The target is GrpE from Archaea, possibly just one domain of it, and the binder is a 64-residue minibinder.

Target sequence: MDEDSDVVEEALAEEPVAEPEIEEVDPLVEALSRAESAEKEISYRDAEIQNVRKRLMAEKAIAIQFGGMGMARKMLTVLGDIDRALSVKEDEGLALIRSKMWSELSGDGVSKIMTAGEKFDPTKMEAITTLPPSEEYPSNSIIDELETGYLYKDRVLVPARVVVASDQ
Starting binder sequence: SRLERAIRALSPEERAALRARNLEYLRRMRRELRDSGGSQSPDERRYQIERIERLAEIIDRLAP

Predicted starting complex, target first:
Amino acid sequence: MDEDSDVVEEALAEEPVAEPEIEEVDPLVEALSRAESAEKEISYRDAEIQNVRKRLMAEKAIAIQFGGMGMARKMLTVLGDIDRALSVKEDEGLALIRSKMWSELSGDGVSKIMTAGEKFDPTKMEAITTLPPSEEYPSNSIIDELETGYLYKDRVLVPARVVVASDQ
Amino acid sequence: SRLERAIRALSPEERAALRARNLEYLRRMRRELRDSGGSQSPDERRYQIERIERLAEIIDRLAP
């Protein structure tokens, strides 16, 4: 007990000053350990920054690529109104405007969903109703297109509306 | 006219059954539009109205 107390008191008296294990660890080894930890932390945070940057660049690219979809959808409703007006009354001026409008939409990435000679595809078409299959129209074939569908680049903007041959 | 040819190929019994089925479907769509009138966006409402119109046209073509 007294020897342990003496050792403890001597160790306490010398711990702030002279414990060789503490001194050997503290000066240079501790500084190098802190530098190593800091380098690892910087490396980890750099990797996090690069991951965030990659994600943000991908999100930006998508936003730029598809940012026109909402406006294109609105313009297609106007195109439909023009087509209805042309079906009622011939109007060469309006037909030229319609042609120009389609050219601009097409140049921005709008295209028609093809239905003639195609099978029904529910990812880009909506079946309004079905009729029984026949020799001319096998099951799952498109009998008629009721409304044109549109893509914006590779995404469905407006589904085509069709009548499908089906046994339902 | 492709649709009209397909309809003419149906027997009278097939045509009448198809017409009755599509009339019931149209009634259901009209009820759903009425019941959802306050909760639909304008675009969703217009989309459903257009569907109803296209189906009604087909029902008329199925008439004898």
């Amino acid at each position: 007990m007294d020897e342990d107390s003496d050792v403890v008191e001597e160790a306490l008296a010398e711990e702030p000053v002279a414990e060789p294990e503490i001194e050997e660890v503290d000066p240079l080894v501790e500084a190098l350990s802190r530098a190593e930890s800091a380098e690892k932390e910087i490396s980890y945070r750099d990797a996090e920054i690069q991951n965030v940057r990659k994600r943000l660049m991908a999100e930006k690219a998508i936003a730029i690529q598809f940012g026109g979809m909402g406006m294109a959808r609105k313009m297609l409703t106007v195109l439909g109104d023009i087509d209805r007006a042309l079906s009622v009354k011939e109007d060469e001026g309006l037909a030229l405007i319609r042609s120009k409008m389609w050219s601009e939409l097409s140049g921005d990435g709008v295209s028609k969903i093809m239905t003639a000679g195609e099978k029904f595809d529910p990812t880009k078409m909506e079946a309004i109703t079905t009729l029984p299959p026949s020799e001319e129209y096998p099951s799952n074939s498109i009998i008629d297109e009721l409304e044109t569908g549109y893509l914006y680049k590779d995404r469905v903007l407006v589904p085509a509306r069709v009548v499908v041959a089906s046994d339902q | 006219s492709r649709l009209e040819r397909a309809i003419r190929a149906l027997s009278p019994e097939e045509r009448a059954a198809l017409r009755a089925r599509n009339l019931e479907y149209l009634r259901r769509m009209r009820r759903e539009l009425r019941d959802s009138g306050g909760s639909q966006s304008p675009d969703e409402r217009r989309y459903q109205i257009e569907r109803i119109e296209r189906l009604a046209e087909i029902i008329d073509r199925l008439a004898p």

The structures and binding effects described here are all computed, not measured, and only experiments could confirm them.

Does Leu55Tyr improve binding to the target, compared with the reference, here the starting design?

Prediction: No, it makes binding much worse. Leu55 sits on the binder's third helix, where it rests against the target's Ile128. With Tyr there, the model no longer settles on a placement it trusts, so the new contacts can't be read. A likely reason is size: a bulky ring has to fit where a compact greasy side chain sat. The starting design remains the reference.

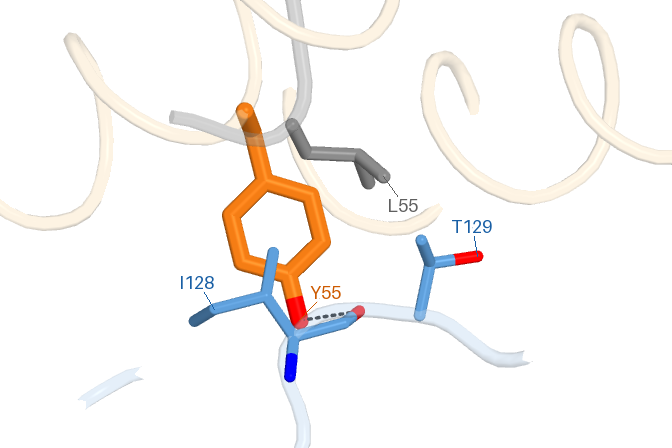
Close-up of Leu55Tyr, with the old side chain in gray, the new one in orange and the target's Ile128 and Thr129 in blue. Here and below, any dashes link polar atoms that lie close in one sampled model; only those that persist from model to model count as bonds in the text.

Is binding better after Arg2Phe + Arg5Leu + Tyr47Val, or not?

Prediction: Not. It's much worse. On the first helix, Arg5 forms a salt bridge with the target's Glu136, while Arg2 only grazes Tyr137 and Ile143. On the third, Tyr47 hydrogen-bonds to Glu126 and lies against Arg161. The mutant has no reliable docked position. Leu5 cannot pair with Glu136's charge, which may contribute, but the three replacements can't be separated. The reference is unchanged.

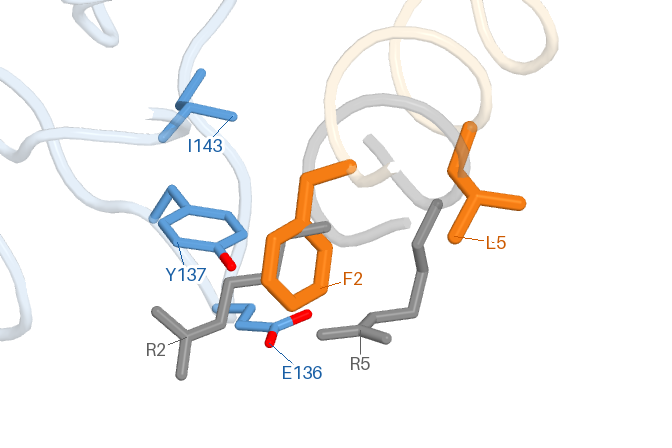
Close-up of Arg2Phe and Arg5Leu, with the target's Glu136, Tyr137 and Ile143.

With respect to the target, does the Leu3Phe + Leu10Met + Glu50Ile mutant bind more tightly than the reference?

Prediction: No; binding is much weaker. In the reference, Leu3 on helix one nestles against the target's Asp144 and Val163, Leu10 in the following loop covers Pro132, and Glu50 on helix three forms a salt bridge with Arg161. None of these contacts can be traced in the mutant, whose pose is too uncertain. Ile50 can't keep the charge pairing, though that may not be what matters most. The starting design stays in place.

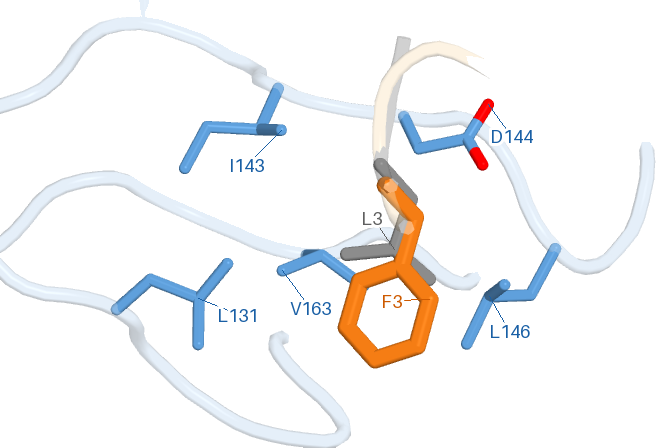
Close-up of Leu3Phe, with the target's Leu131, Ile143, Asp144, Leu146 and Val163.

Is the Ala6Asp mutant likely to gain or lose affinity for the target, relative to the reference?

Prediction: Likely to lose affinity, and by a large margin. Ala6 is a small residue on helix one that lightly touches the target's Leu131 and Ile143. Once Asp replaces it, the model can't place the binder with confidence. This is a single replacement, so the effect belongs to it alone. The probable problem is a full negative charge set beside greasy side chains. The mutant is dropped.

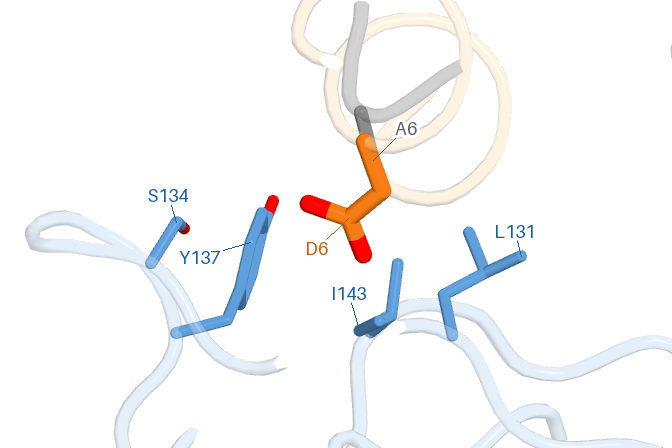
Close-up of Ala6Asp, the mutant laid onto the reference's pose, with the target's Leu131, Ser134, Tyr137 and Ile143.

Does Ala9Arg + Tyr47Trp + Ile58Val weaken or strengthen the reference's grip on the target?

Prediction: It strengthens it. Ala9, on helix one, has no steady contact before; Arg9 forms a salt bridge with the target's Glu136. On helix three, Tyr47 gives up its hydrogen bond to Glu126 and its contact with Arg161's side chain. Trp47 instead covers Val158 and Pro159, and its backbone hydrogen-bonds to Arg161. Val58 keeps Ile58's contacts with Thr129 and Leu146. Arg54 no longer lies against Glu147, but their salt bridge remains. The larger aromatic surface at 47 may help, though no single replacement can claim the gain. All three carry forward in the new reference.

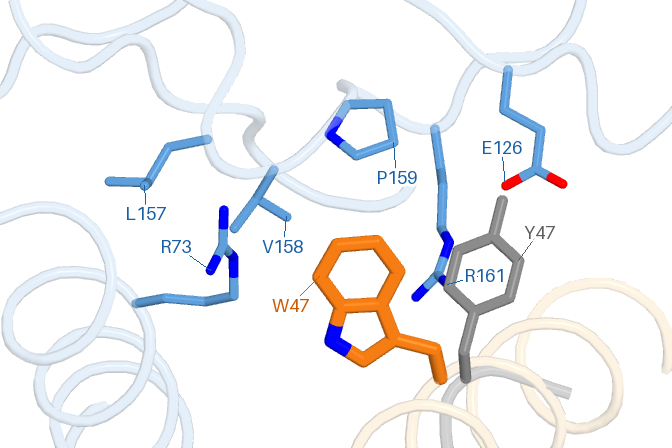
Close-up of Tyr47Trp, with the target's Arg73, Glu126, Leu157, Val158, Pro159 and Arg161.

Does Arg2Ile + Arg5Lys + Leu55Glu improve on the new reference?

Prediction: No, it makes binding much worse. Arg2 now rests against the target's Tyr137, Arg5 still pairs with Glu136, and Leu55 covers Ile128 and Thr129. The mutant yields no dependable pose. Lys5 keeps the positive charge, so the more suspect change is Glu55, which puts a negative charge where a greasy side chain had been. That remains an inference, since all three changed together. The reference holds.

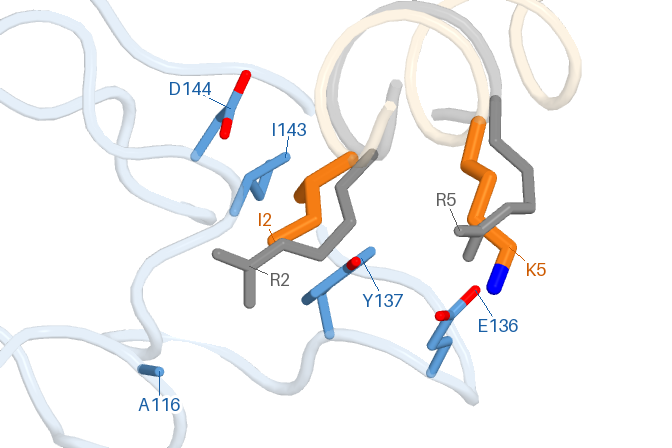
Close-up of Arg2Ile and Arg5Lys, the mutant laid onto the reference's pose, with the target's Ala116, Glu136, Tyr137, Ile143 and Asp144.

Is binding better after Asn22Asp, or not?

Prediction: Better, yes. Asn22 lies on the second helix and hydrogen-bonds to the target's Thr129. Asp22 keeps that bond, and the neighboring Arg21 picks up a hydrogen bond to the same threonine. A charged group can make a stronger hydrogen bond than a neutral one, which may be part of the story, but the contacts change too little to explain the gain fully. Asp22 joins the reference.

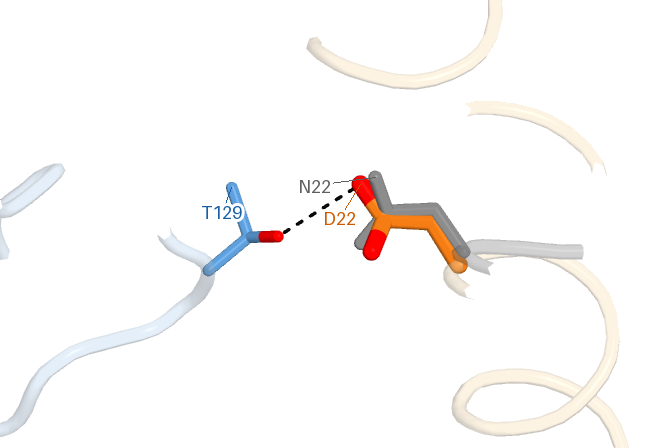
Close-up of Asn22Asp, with the target's Thr129.

Does the Glu14Gln + Arg51Glu + Arg54Leu mutant bind the target more tightly than the reference?

Prediction: No; binding is much weaker. Arg51 and Arg54, both on helix three, form salt bridges with the target's Glu126 and Glu147. Glu14, on helix two, has no steady contact. In the mutant the binder moves elsewhere: Gln14 meets Ile42, Leu54 lies on the target's Arg53, Leu56 and Met57, and Glu51 only brushes Arg53 and Met57. Losing two positive charges that face acidic residues probably loosens the original placement. The reference is kept.

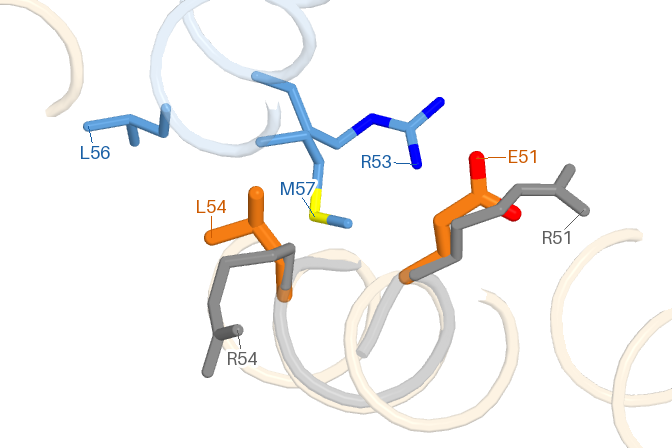
Close-up of Arg54Leu and Arg51Glu, the old binder laid onto the new pose, with the target's Arg53, Leu56 and Met57.

Would Arg9His + Leu10Ala + Leu62Thr be likely to gain or lose affinity, measured against the reference?

Prediction: Likely to lose a great deal of affinity. Arg9 pairs with the target's Glu136, Leu10 covers Pro132 from the loop, and Leu62, near the end of helix three, only grazes Leu131. The model finds no trustworthy pose for the mutant. Ala10 offers less greasy surface to Pro132, a plausible cost, but the three effects are tangled. Nothing carries over.

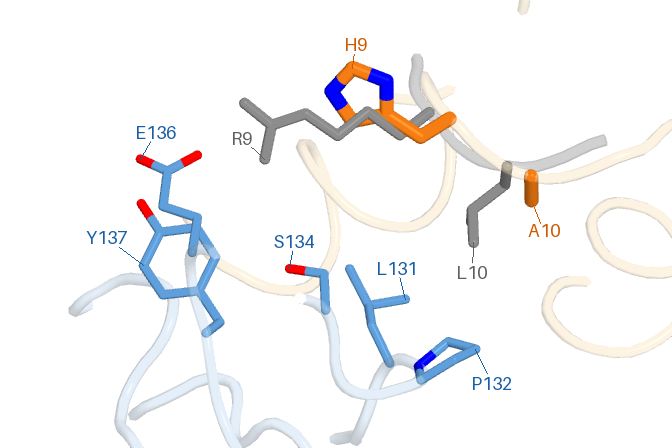
Close-up of Leu10Ala and Arg9His, the mutant laid onto the reference's pose, with the target's Leu131, Pro132, Ser134, Glu136 and Tyr137.

Does Arg2Asn + Arg9Gly + Glu50Asp weaken or strengthen the binder's grip, relative to the reference?

Prediction: Neither; the grip is essentially unchanged. Asn2 stays against the target's Tyr137, also touches Asp144, and hydrogen-bonds to the backbone of Ile143. Gly9 loses the salt bridge with Glu136. Asp50 loses Glu50's salt bridge with Arg161 and still sits uncomfortably near the like-charged Glu147. The new contacts at position 2 may offset the lost charge pairs. With no gain, the reference stays.

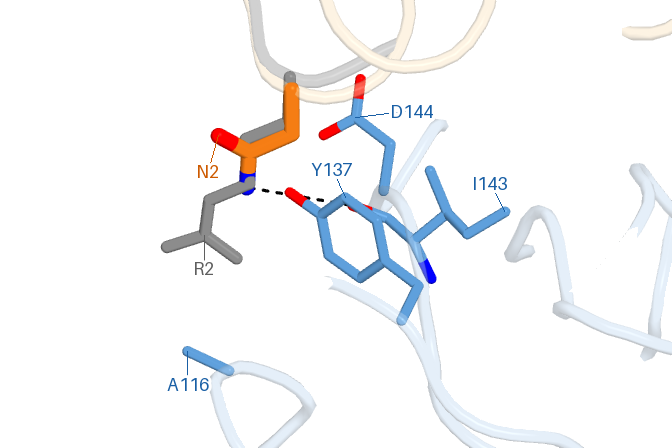
Close-up of Arg2Asn, with the target's Ala116, Tyr137, Ile143 and Asp144.

Does Arg2Gln + Leu10Arg + Arg54Tyr improve binding over the reference?

Prediction: No, it makes binding worse. The individual contacts look respectable. Gln2 hydrogen-bonds to the target's Tyr137, and Arg10 still covers Pro132 while hydrogen-bonding to its backbone. Tyr54 touches Ile128, Leu146, Glu147 and Arg161, and hydrogen-bonds to Glu147. What disappears is Arg54's salt bridge with Glu147, and an uncharged Tyr can't replace that attraction. This may matter, but the contacts don't settle it. The mutant is set aside.

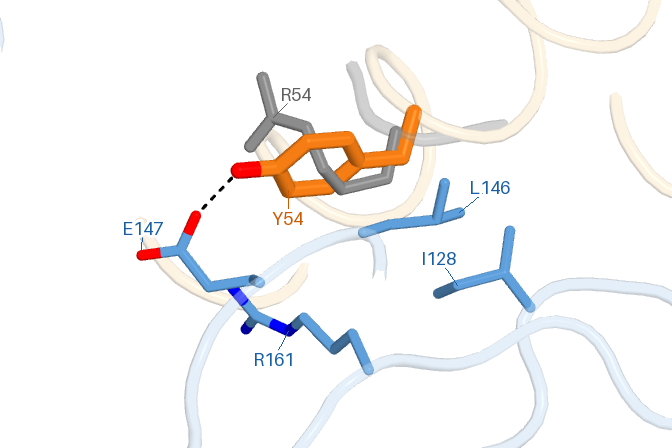
Close-up of Arg54Tyr, with the target's Ile128, Leu146, Glu147 and Arg161.

Is binding better than the reference's after Leu3Val + Arg21Ala + Glu50Asp, or not?

Prediction: Not. It's much worse. Leu3 contacts the target's Asp144 and Val163, and Arg21, on helix two, hydrogen-bonds to Thr129 and to both the side chain and backbone of Thr130. The mutant has no settled pose. Asp50 was tolerated in an earlier combination, so suspicion falls on the other two replacements. Ala21 has no polar group in its side chain to make those hydrogen bonds. The reference stands.

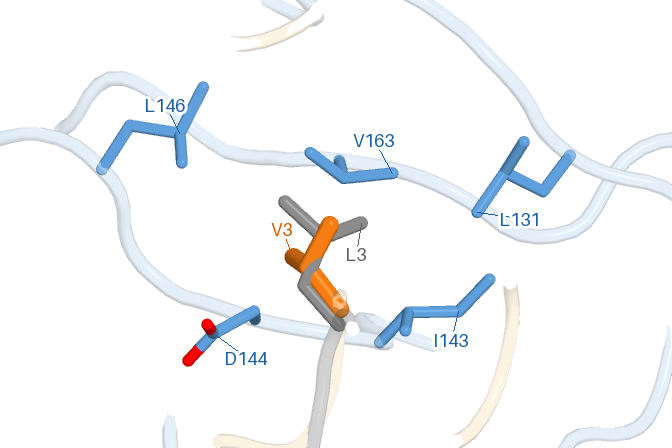
Close-up of Leu3Val, with the target's Leu131, Ile143, Asp144, Leu146 and Val163.

With respect to the target, does the Ala6Asp + Leu55Phe + Leu62Met mutant bind more tightly than the reference?

Prediction: No; binding is much weaker. Ala6 brushes the target's Leu131 and Ile143, Leu55 rests on Ile128, and Leu62 barely reaches Leu131. Again the model can't commit to a pose. Ala6Asp was harmful alone in the starting design, so its negative charge is a reasonable suspect here too, but Phe55 and Met62 can't be cleared. All three are discarded.

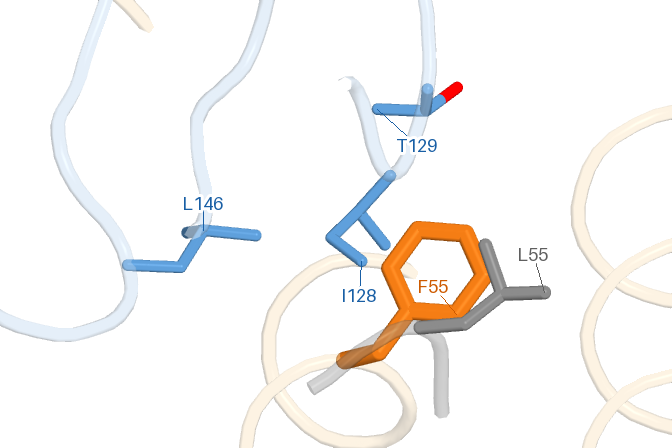
Close-up of Leu55Phe, with the target's Ile128, Thr129 and Leu146.

Is Arg51Glu, on its own, likely to gain or lose affinity compared with the reference?

Prediction: Likely to lose much of it. Arg51 lies against the target's Glu126 and Ile128 and forms a salt bridge with Glu126. Glu51 has no steady contact with the target, and the whole binder shifts. The simplest explanation is charge: Glu facing Glu126 turns attraction into repulsion. This replacement also appeared in the earlier trio that moved the binder, and here it is enough by itself. Arg51 stays.

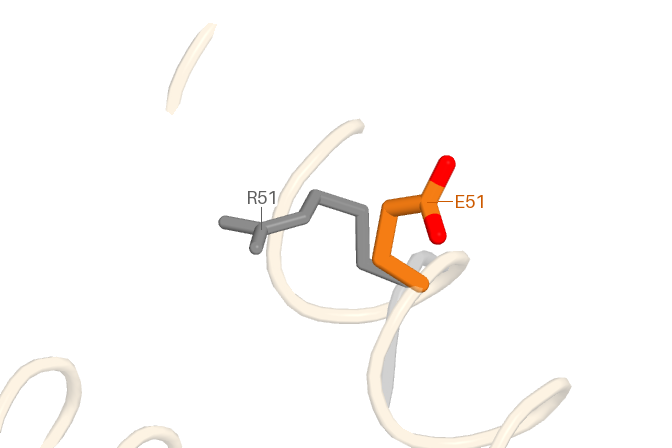
Close-up of Arg51Glu, the old binder laid onto the new pose, with no target residue close enough to be drawn.

Does Arg9Gln weaken or strengthen the reference's grip on the target?

Prediction: Neither; the grip holds about as before. Arg9's salt bridge with the target's Glu136 disappears, and Gln9 makes only light contact with Ser134 and Glu136. Arg5 also pairs with Glu136, which may be why the loss costs so little. Arg9 remains in the reference.

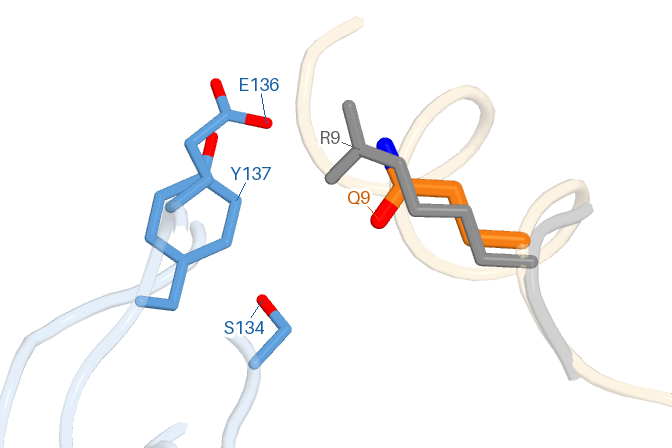
Close-up of Arg9Gln, with the target's Ser134, Glu136 and Tyr137.

Does Ala6Gln + Arg46Tyr + Glu50Leu improve binding over the reference?

Prediction: Yes. Gln6 hydrogen-bonds to the target's Ser134 and Glu136 and lies against Tyr137 and Ile143. On helix three, Arg46 had barely touched Arg73 and Thr77; Tyr46 rests on Thr77 and hydrogen-bonds to its backbone. Leu50 gives up the salt bridge with Arg161 but packs against Glu147. Nearby, the binder's Asp43 gains salt bridges with Arg73 and Lys74. Leu18 loses its contact with Pro132, and Arg54 its contact with Ile128. Removing like charges near Arg73 and Glu147 may help, though the three replacements share the credit. All are kept.

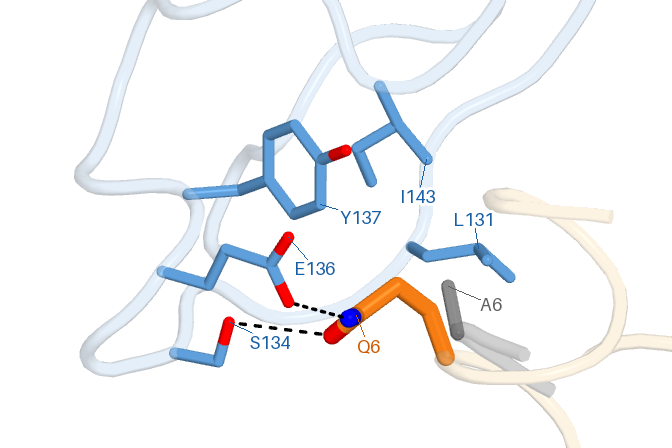
Close-up of Ala6Gln, with the target's Leu131, Ser134, Glu136, Tyr137 and Ile143.

This mutant is the overall best, predicted to bind far better than the starting design. It carries Ala6Gln, Ala9Arg, Asn22Asp, Arg46Tyr, Tyr47Trp, Glu50Leu and Ile58Val.

Final binder sequence: SRLERQIRRLSPEERAALRARDLEYLRRMRRELRDSGGSQSPDERYWQILRIERLAEVIDRLAP

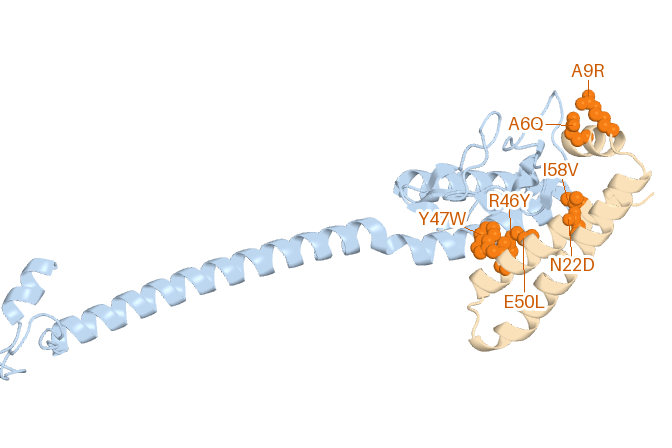
The whole final complex, with the target in pale blue, the binder in pale orange and the side chains that differ from the start as orange spheres.

What does this target want from a binder? The predictions favor positive charge opposite its acidic residues. Arg51 facing Glu126 is the clearest case, since reversing that charge alone displaces the binder. Arg5 facing Glu136 and Arg54 facing Glu147 look useful too, but were changed only in combinations. Arg9 is more optional: Gln does about as well.

Position 55 favors a compact, greasy Leu against Ile128. Tyr fails there alone, and Phe and Glu appear only in failing combinations. Leu3 and Leu10 also seem worth keeping, with less certainty. Position 6 tolerates no negative charge in these predictions, while the neutral, polar Gln belongs to the best design.

On helix two, Arg21 and Asp22 serve Thr129 and Thr130 with hydrogen bonds, and Asp22 is favored over Asn on its own evidence. On helix three, aromatic residues at 46 and 47 suit the surface around Thr77 and Val158, and Leu50 avoids a negative charge beside Glu147. Those three arrived in groups, so their separate worth remains open.

The things to avoid are acidic residues at 6 and 51, and bulk or charge at 55.